# Antibody Fv variants against a Roseobacteraceae DUF1127 domain-containing protein

Target, the DUF1127 domain-containing protein: MAQALNATTQTLGFADRFAEFRKNLADRWARYRVYQETLAELSHLDDRDLLDLGMSRSQIRQVALEAAYGN

Starting Fv, numbered sequentially along each chain: VH: QVHLVQSGAEVKEPGSSVTVSCKASGGKFSVVPYSWVRQAPGQGLEWMGGILPLLGKATSAQRFQGRVTFTADESTTTVYMDLSSLRSDDTAVYYCARTHQTRDSSGGYRPSSGFGSWGQGTLVTVSS VL: EIVMTQSPATLSLSSGERATLSCRASRSVDDRLAWYQQKPGQAPRLLIYDASNRATGFSARFAGSGSGTEFTLTISSLQSEDSAIYYCQQKESLLRFTFGQGTKVEIK

Structure prediction before any mutation:
């Protein structure tokens, strides 16, 4: 009785939740790609260029994490 | 192909300020340096300074220190130059330029020595 | 600051001749040098980067050479469309550059 109505409601709610899940996963993937791209770009700078930015090579990972994830 | 589109020409009074914008499209923005280069009528190219949008890290040529500010907006992929205390010898075309990226031996990309993409230029005229 | 000095100021040659433009840096810049071509009313175009690499869209007639403090741009057979002002520019570091004053190339 109540379960037949719940099946229809769950189908609509499931589709919305699944779309939200996929969006959240895509957003996390996009941030990870920003991290990897930033890490790669800074790692290809020579020491002269890094010094111009006021950083050492040991700081590259931290800077890439901040660029991708905001802290 | 990276495209740089600048804001329109401006006519300014002495002592005022100007902001020139440069919108980038078609490439990486935050990890690539942008420079500003000006050219007075009949004169050569003069590097004014630049910015790496990633950290908002900017450098000015000594001649412009205290008068010029460079900023970047990652959400609009736009870099800005603000020049204050304008005088008649600031009349020039102002270009934005993006550092050329080249492949290194590891197959990645690094900045080369030059500017591979240039905006169309913005004429700023300071009336005398 | 690293000063870039170009010579000659003006180079006036006949079509088909070989043009040689010089650029000298006040301190070594290794190979961190670029050349630009600028025609009237246009933005500069990157011609040579890293001292000797030709940018896309330029004929093999253009060649860059040199390192350290002395650099040369050569145009092996000057064409009418090569009439322009040529600038050299050094990269000291990621966010520090200077330009030479330019060499005007014109066809007699």
């Amino acid at each position: 009785m109540a379960q037949a109505l719940n099946a229809t409601t769950q189908t609509l709610g499931f589709a919305d939740r699944f779309a939200e899940f996929r969006k959240n996963l895509a957003d996390r993937w996009a941030r990870y790609r920003v991290y990897q791209e930033t890490l790669a770009e800074l790692s290809h700078l020579d020491d002269r260029d890094l010094l111009d930015l006021g950083m050492s090579r040991s700081q590259i990972r931290q800077v890439a994490l901040e660029a991708a994830y905001g802290n | 192909q990276v495209h740089l589109v600048q804001s329109g020409a401006e006519v300014k009074e002495p002592g005022s300020s100007v902001t020139v914008s440069c919108k980038a499209s078609g490439g990486k923005f935050s990890v690539v340096p942008y420079s500003w280069v000006r050219q007075a009528p009949g004169q050569g190219l003069e590097w004014m300074g630049g910015i790496l949008p990633l950290l908002g890290k900017a450098t000015s040529a000594q001649r412009f220190q205290g008068r010029v500010t460079f900023t970047a907006d990652e959400s609009t992929t736009t870099v800005y130059m603000d020049l204050s205390s304008l005088r008649s010898d600031d009349t020039a075309v102002y270009y934005c330029a993006r550092t050329h990226q080249t492949r290194d031996s590891s197959g990645g990309y690094r900045p080369s020595s030059g500017f591979g993409s240039w905006g169309q230029g913005t004429l700023v005229t300071v009336s005398s | 600051e690293i000063v870039m000095t170009q010579s000659p100021a003006t180079l006036s040659l006949s079509s088909g001749e070989r043009a040689t433009l010089s650029c000298r840096a006040s301190r070594s810049v290794d190979d961190r040098l670029a050349w630009y071509q600028q025609k009237p009313g246009q933005a500069p175009r990157l011609l040579i980067y890293d001292a000797s690499n030709r940018a896309t869209g330029f004929s093999a007639r253009f060649a860059g050479s040199g390192s350290g403090t002395e650099f040369t741009l050569t145009i092996s057979s000057l064409q009418s469309e090569d009439s322009a002002i040529y600038y050299c520019q050094q990269k000291e570091s990621l966010l520090r550059f200077t330009f030479g004053q330019g060499t005007k190339v014109e066809i007699k």

All structures and outcomes described here were predicted by computation, and none was measured in an experiment.

## Heavy-chain loops and the light CDR-L1

The first mutant, heavy S106R, left computed binding about level. Ser106 in CDR-H3 had only grazed target His44, whereas the longer arginine lay against it and formed a hydrogen bond. Heavy Asp104 also moved closer to the histidine. The added contact brought no evident benefit, and the starting Fv remained the working design.

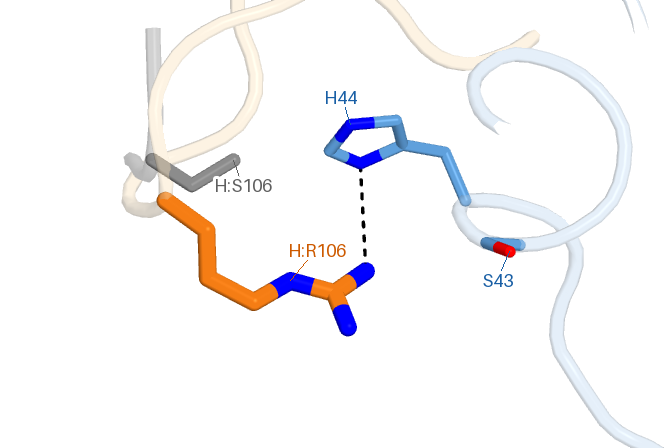
Heavy S106R beside target Ser43 and His44, with the old side chain gray, the new one orange and target residues blue. Dashes in these pictures mark polar contacts in a single prediction; the description keeps to bonds found in a majority of the models.

With heavy K57Y + D104N + Y109L, computed binding went down. Tyr57 in CDR-H2 rested on target Leu53, as the lysine had. In CDR-H3, Asn104 lacked the aspartate's hydrogen bond to target His44, and position 109 stayed peripheral. Light Leu94 also lost its backbone hydrogen bond to target Asp52. No single change could be blamed, and none was kept.

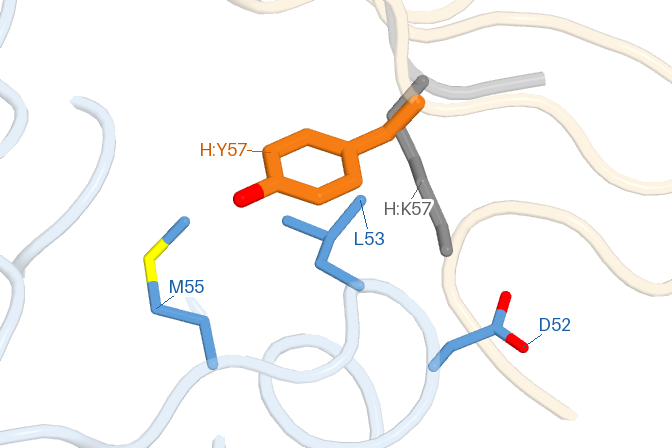
Heavy K57Y with target Asp52, Leu53 and Met55.

Light R32Y lowered computed binding. Arg32 in CDR-L1 had lain against target Arg48 despite their like charges. Tyrosine kept that contact without the positive charge and hydrogen-bonded to target Asp46, while light Asp30 gained a salt bridge to Arg48. The one visible cost was the backbone bond from light Leu94 to target Asp52. Arginine stayed.

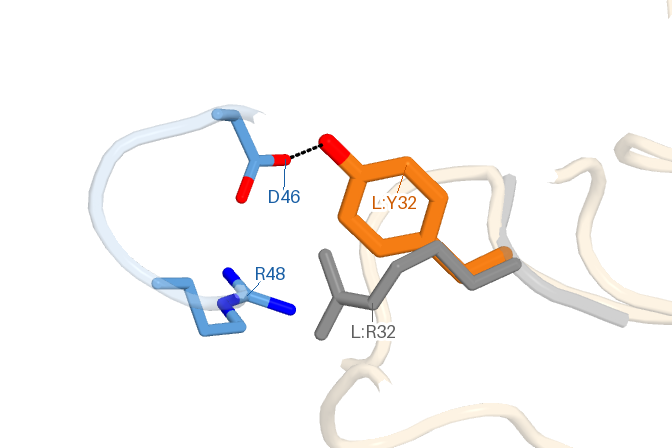
Light R32Y with target Asp46 and Arg48.

Computed binding went down with heavy L54F. Leu54 in CDR-H2 had touched target Thr38 and Ala67, and the ring reached Leu42 and Val63 as well, but the bond between light Leu94 and target Asp52 disappeared. The larger side chain may have shifted how the Fv sat on this largely nonpolar surface. The change was dropped.

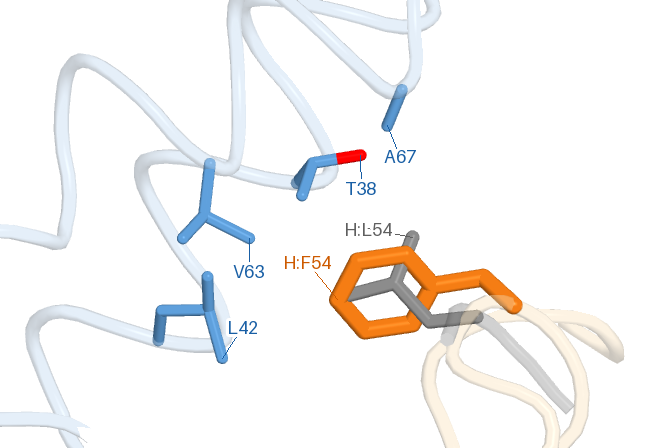
Heavy L54F among target Thr38, Leu42, Val63 and Ala67.

## The target surface from Glu41 to Leu53

Heavy V31T + light E92Q + S93A raised computed binding and became the working design. In CDR-H1, Thr31 kept the valine's contact with target Glu41 and added a hydrogen bond, as a hydroxyl beside a carboxylate can. In CDR-L3, Glu92 had hardly reached target Arg48, but Gln92 made a backbone hydrogen bond to it. Removing a negative charge may also have suited a loop facing target Asp49 and Asp52.

Light Ala93 still touched Asp52, though it gave up the serine's hydrogen bond there and its contact with Arg48. Heavy Lys28 and Leu55 gained contacts with target Glu41 and Met55, respectively. The credit belonged to the three changes together.

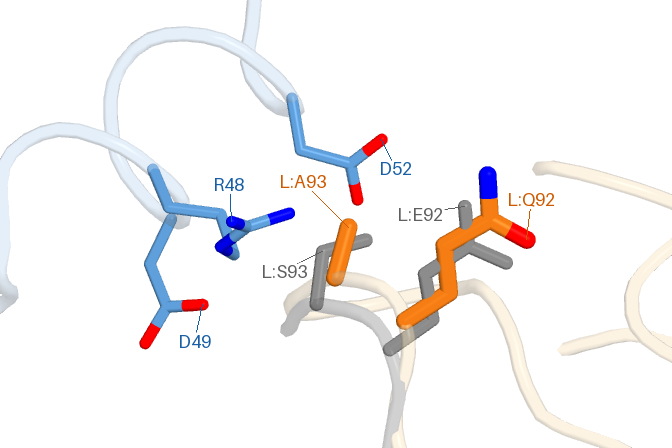
Light S93A and E92Q with target Arg48, Asp49 and Asp52.

On this background, light R32Y sent computed binding down and was discarded. Tyrosine again hydrogen-bonded to target Asp46 and lay against Arg48. This time the light Leu94 bond survived, so its loss could not account for both results. The contacts left the penalty unexplained, although arginine's charge might suit the acidic residues surrounding Arg48.

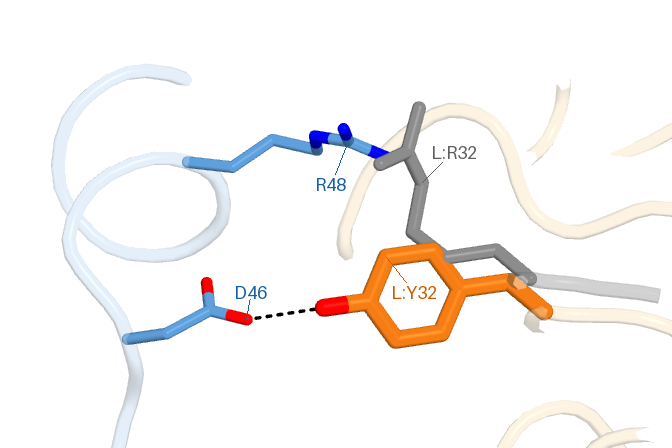
Light R32Y beside target Asp46 and Arg48.

Computed binding went up with heavy L52F, which joined the working design. Leu52 in CDR-H2 had reached only target Leu53, while phenylalanine spanned Leu42 and Leu53. The ring probably covered this hydrophobic patch more completely, enough to outweigh the lost contact between heavy Leu55 and target Met55.

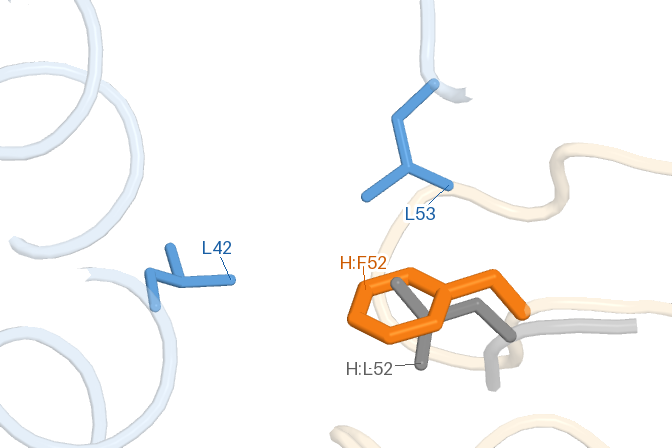
Heavy L52F with target Leu42 and Leu53.

For heavy T31R + R110H + light R32W, computed binding fell sharply. Heavy Arg31 replaced the threonine's hydrogen bond with salt bridges to target Glu37 and Glu41 and also touched Thr38. Heavy position 110 stayed marginal to target His44. Light Trp32 lay across target Asp46 and Arg48, and light Asp30 paired with Arg48, but light Gln92 lost its backbone bond to that residue. The fall was consistent with the earlier cost of a ring at light 32, though it could not be assigned to one change. The set was dropped.

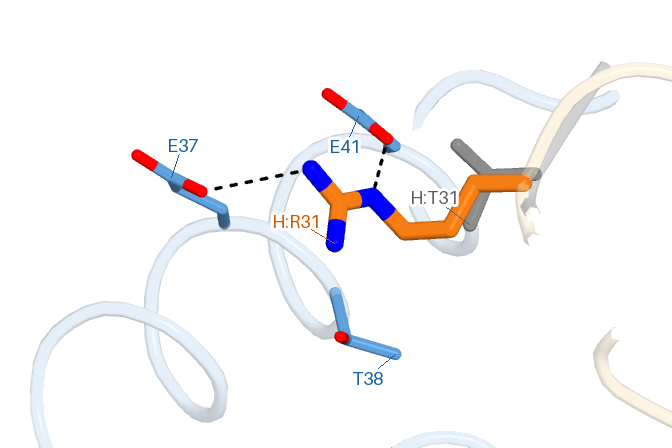
Heavy T31R with target Glu37, Thr38 and Glu41.

Heavy L55F + Y109L + light L94F brought computed binding down steeply. Heavy Phe55 extended from target Leu53 to Met55 and Val63, and position 109 remained at the fringe of target His44. Light Phe94 added contact with target Leu45 but lacked the leucine's backbone bond to Asp49, and the bond from light Gln92 to target Arg48 went too. Extra bulk may have disturbed the seating of CDR-L3, but neither ring was tested alone. The working design stood.

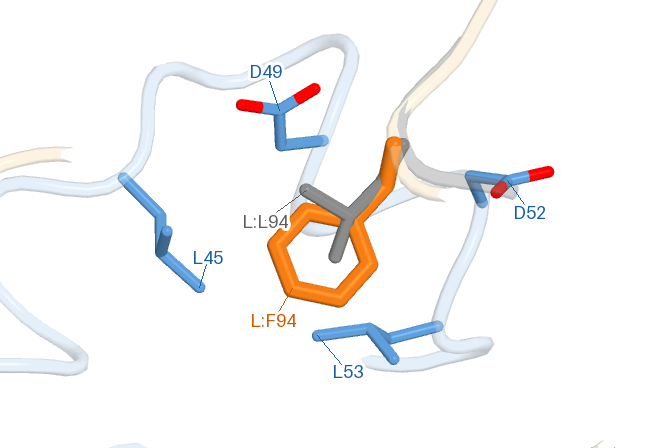
Light L94F with target Leu45, Asp49, Asp52 and Leu53.

## The rim of the interface and its supporting loops

Computed binding held steady with heavy D104S. Serine still touched target His44 but did not make the aspartate's hydrogen bond, which suggested that the bond contributed little. Asp104 was retained.

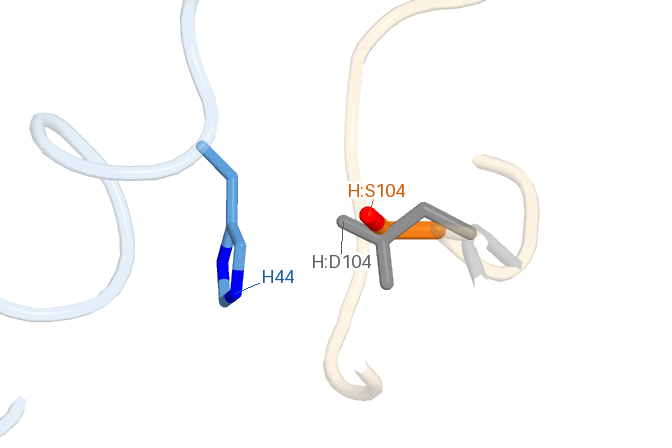
Heavy D104S beside target His44.

With heavy P33A, computed binding went up, and the change was carried forward. Neither proline nor alanine at this CDR-H1 position had a lasting contact with the target, so the contacts offered no explanation. Alanine frees the backbone from proline's ring and may have let the loop or its neighbors settle more favorably.

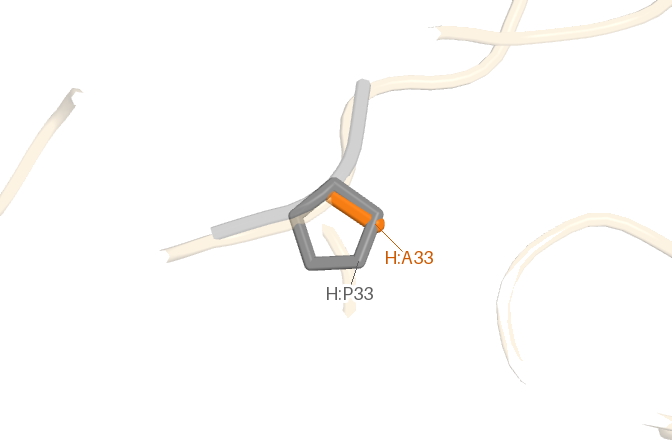
Heavy P33A, with no target residue near enough to be drawn.

Heavy G108R + P111S + light A93S drove computed binding far down. In CDR-H3, Arg108 leaned on target His44, which glycine had only skimmed, while Ser111 largely gave up the proline's contact with target Leu45. Light Ser93 regained its hydrogen bond to target Asp52 and its contact with Arg48.

Elsewhere, heavy Gln101 bonded to target Glu41 and light Leu94 reached Leu45. Heavy Lys28, Thr31 and Asp104 lost their polar links to target Glu37, Glu41 and His44, respectively. Replacing both a glycine and a proline could have reshaped CDR-H3, although the light-chain change may have contributed. None was kept.

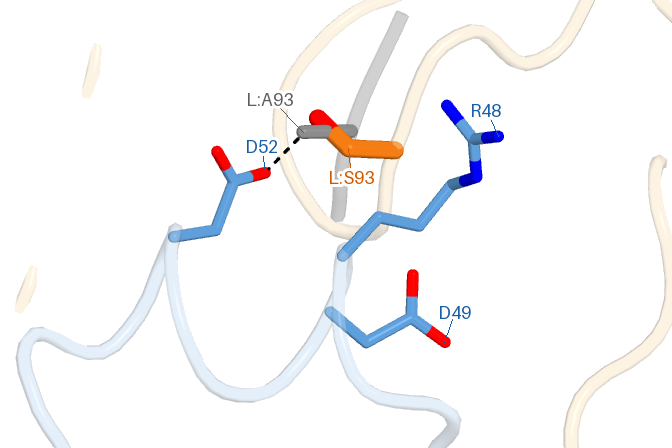
Light A93S with target Arg48, Asp49 and Asp52.

Light D30V made no clear difference to computed binding and was not adopted. Asp30 in CDR-L1 had only brushed target Arg48, and valine made no persistent contact, so the position appeared to carry little of the interface.

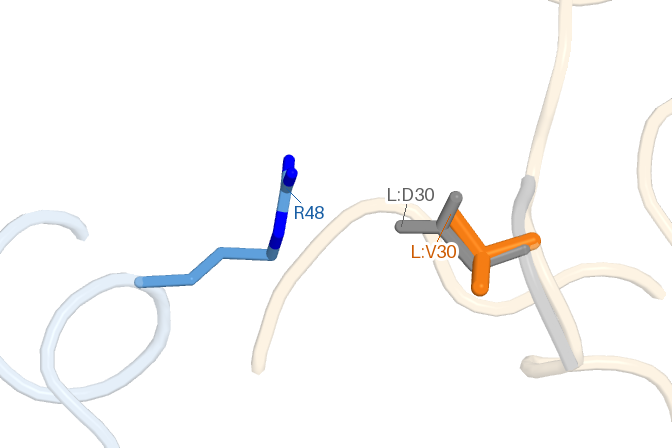
Light D30V near target Arg48.

## The hydrophobic patch and its polar neighbors

With heavy T31V + F52L + light A93S, which restored three starting residues, computed binding dropped steeply. Heavy Val31 touched target Thr38 and Glu41 but could not hydrogen-bond through its side chain, and heavy Leu52 kept target Leu53 while losing Leu42. Light Ser93 recovered its bond to target Asp52 and its contact with Arg48, and light Leu94 touched target Leu45. The result agreed with the earlier gain from Phe52, but did not separate the roles of Thr31 and Ala93. All three stayed in the working design.

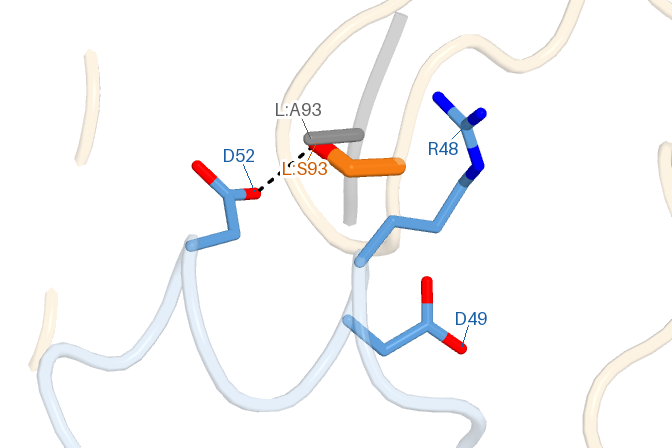
Light A93S beside target Arg48, Asp49 and Asp52.

After heavy G108E, computed binding was essentially unchanged, and glycine was kept. Glutamate made fuller contact with target His44, while the hydrogen bonds from heavy Thr31 to target Glu41 and from heavy Asp104 to His44 vanished. Either the gain offset the losses or those bonds mattered little. Glycine itself did not appear essential here.

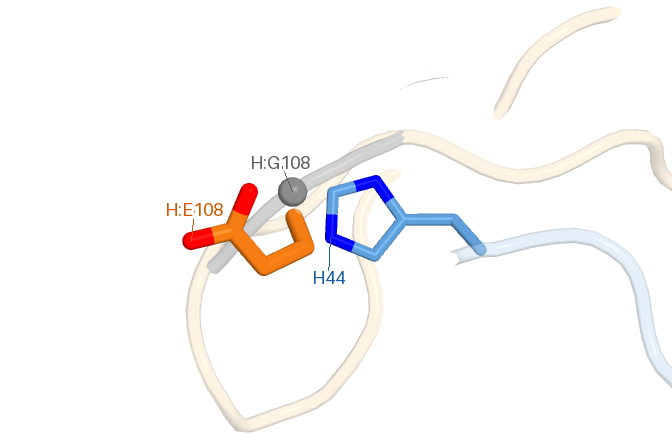
Heavy G108E beside target His44.

Computed binding went down when heavy L54F was placed in this working design. Leu54 now rested on target Leu42, and phenylalanine traded that contact for Thr38, Val63 and Ala67. Since the ring had lowered computed binding earlier even while touching Leu42, a poor fit for its size or shape was the likelier shared cause. Leucine stayed.

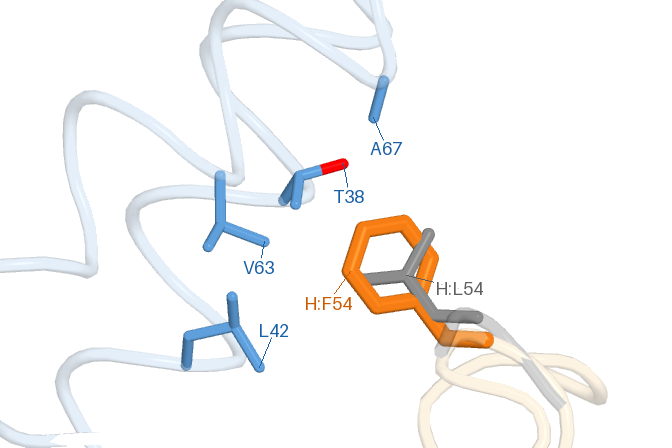
Heavy L54F with target Thr38, Leu42, Val63 and Ala67.

Light Q92K left computed binding much where it was and was not carried forward. Lysine preserved the backbone hydrogen bond to target Arg48, as might be expected for a bond that needs no particular side-chain group. Light Ala93 gained contact with Arg48, and heavy Lys28 lost its salt bridge to target Glu37.

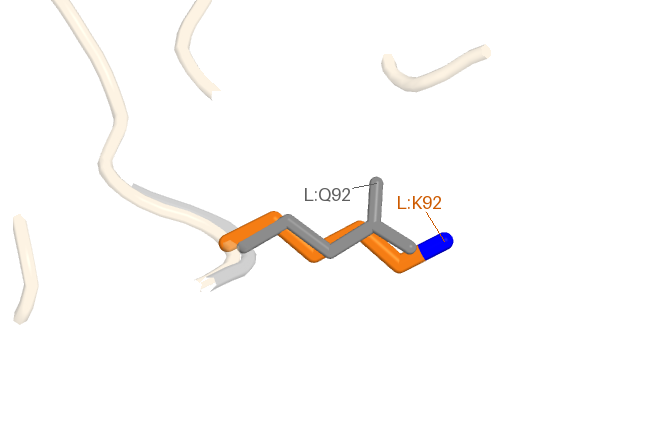
Light Q92K, with no target residue close enough to be shown.

## What the target favors in a binder

The best design carried heavy V31T + P33A + L52F + light E92Q + S93A. Its computed binding was far above that of the starting Fv, and its interface was predicted with confidence.

Final Fv: VH: QVHLVQSGAEVKEPGSSVTVSCKASGGKFSTVAYSWVRQAPGQGLEWMGGIFPLLGKATSAQRFQGRVTFTADESTTTVYMDLSSLRSDDTAVYYCARTHQTRDSSGGYRPSSGFGSWGQGTLVTVSS VL: EIVMTQSPATLSLSSGERATLSCRASRSVDDRLAWYQQKPGQAPRLLIYDASNRATGFSARFAGSGSGTEFTLTISSLQSEDSAIYYCQQKQALLRFTFGQGTKVEIK

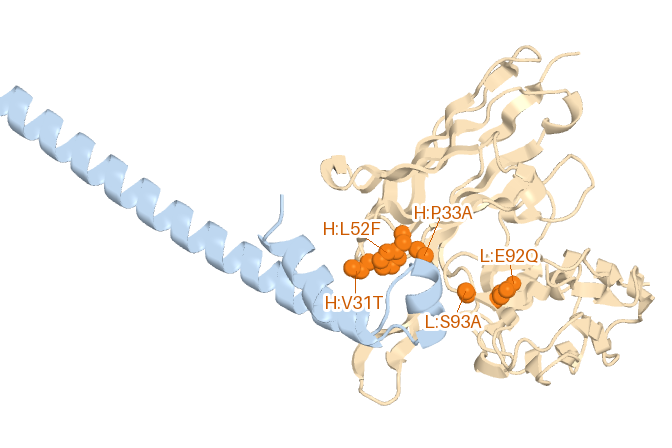
The final complex, with the target pale blue, the Fv pale orange and the side chains that differ from the start as orange spheres.

The predictions favored well-fitted hydrophobic cover over target Leu42 and Leu53. That meant phenylalanine at heavy 52 and leucine at heavy 54, with heavy Leu55 and Lys57 also against Leu53 and heavy Pro111 on target Leu45. Alanine was preferred to proline at heavy 33, apparently for an indirect reason.

The acidic residues took polar partners. Heavy Lys28 paired with target Glu37 and Glu41, the small hydroxyl side chain of heavy Thr31 met Glu41, and light Lys91 paired with target Asp49. The backbone at light 92, 94 and 95 bonded along target Arg48, Asp49 and Asp52. The favored CDR-L3 had glutamine or lysine at 92, a small alanine at 93 and leucine at 94, although Thr31, Gln92 and Ala93 were only shown to help as a group.

The predictions argued against phenylalanine at heavy 54 and tyrosine in place of light Arg32, and more tentatively against tryptophan at light 32, rings at heavy 55 and light 94, or the loss of heavy Pro111. Single changes around target His44 and at light 30 offered little, and added contacts alone were a poor guide to computed binding.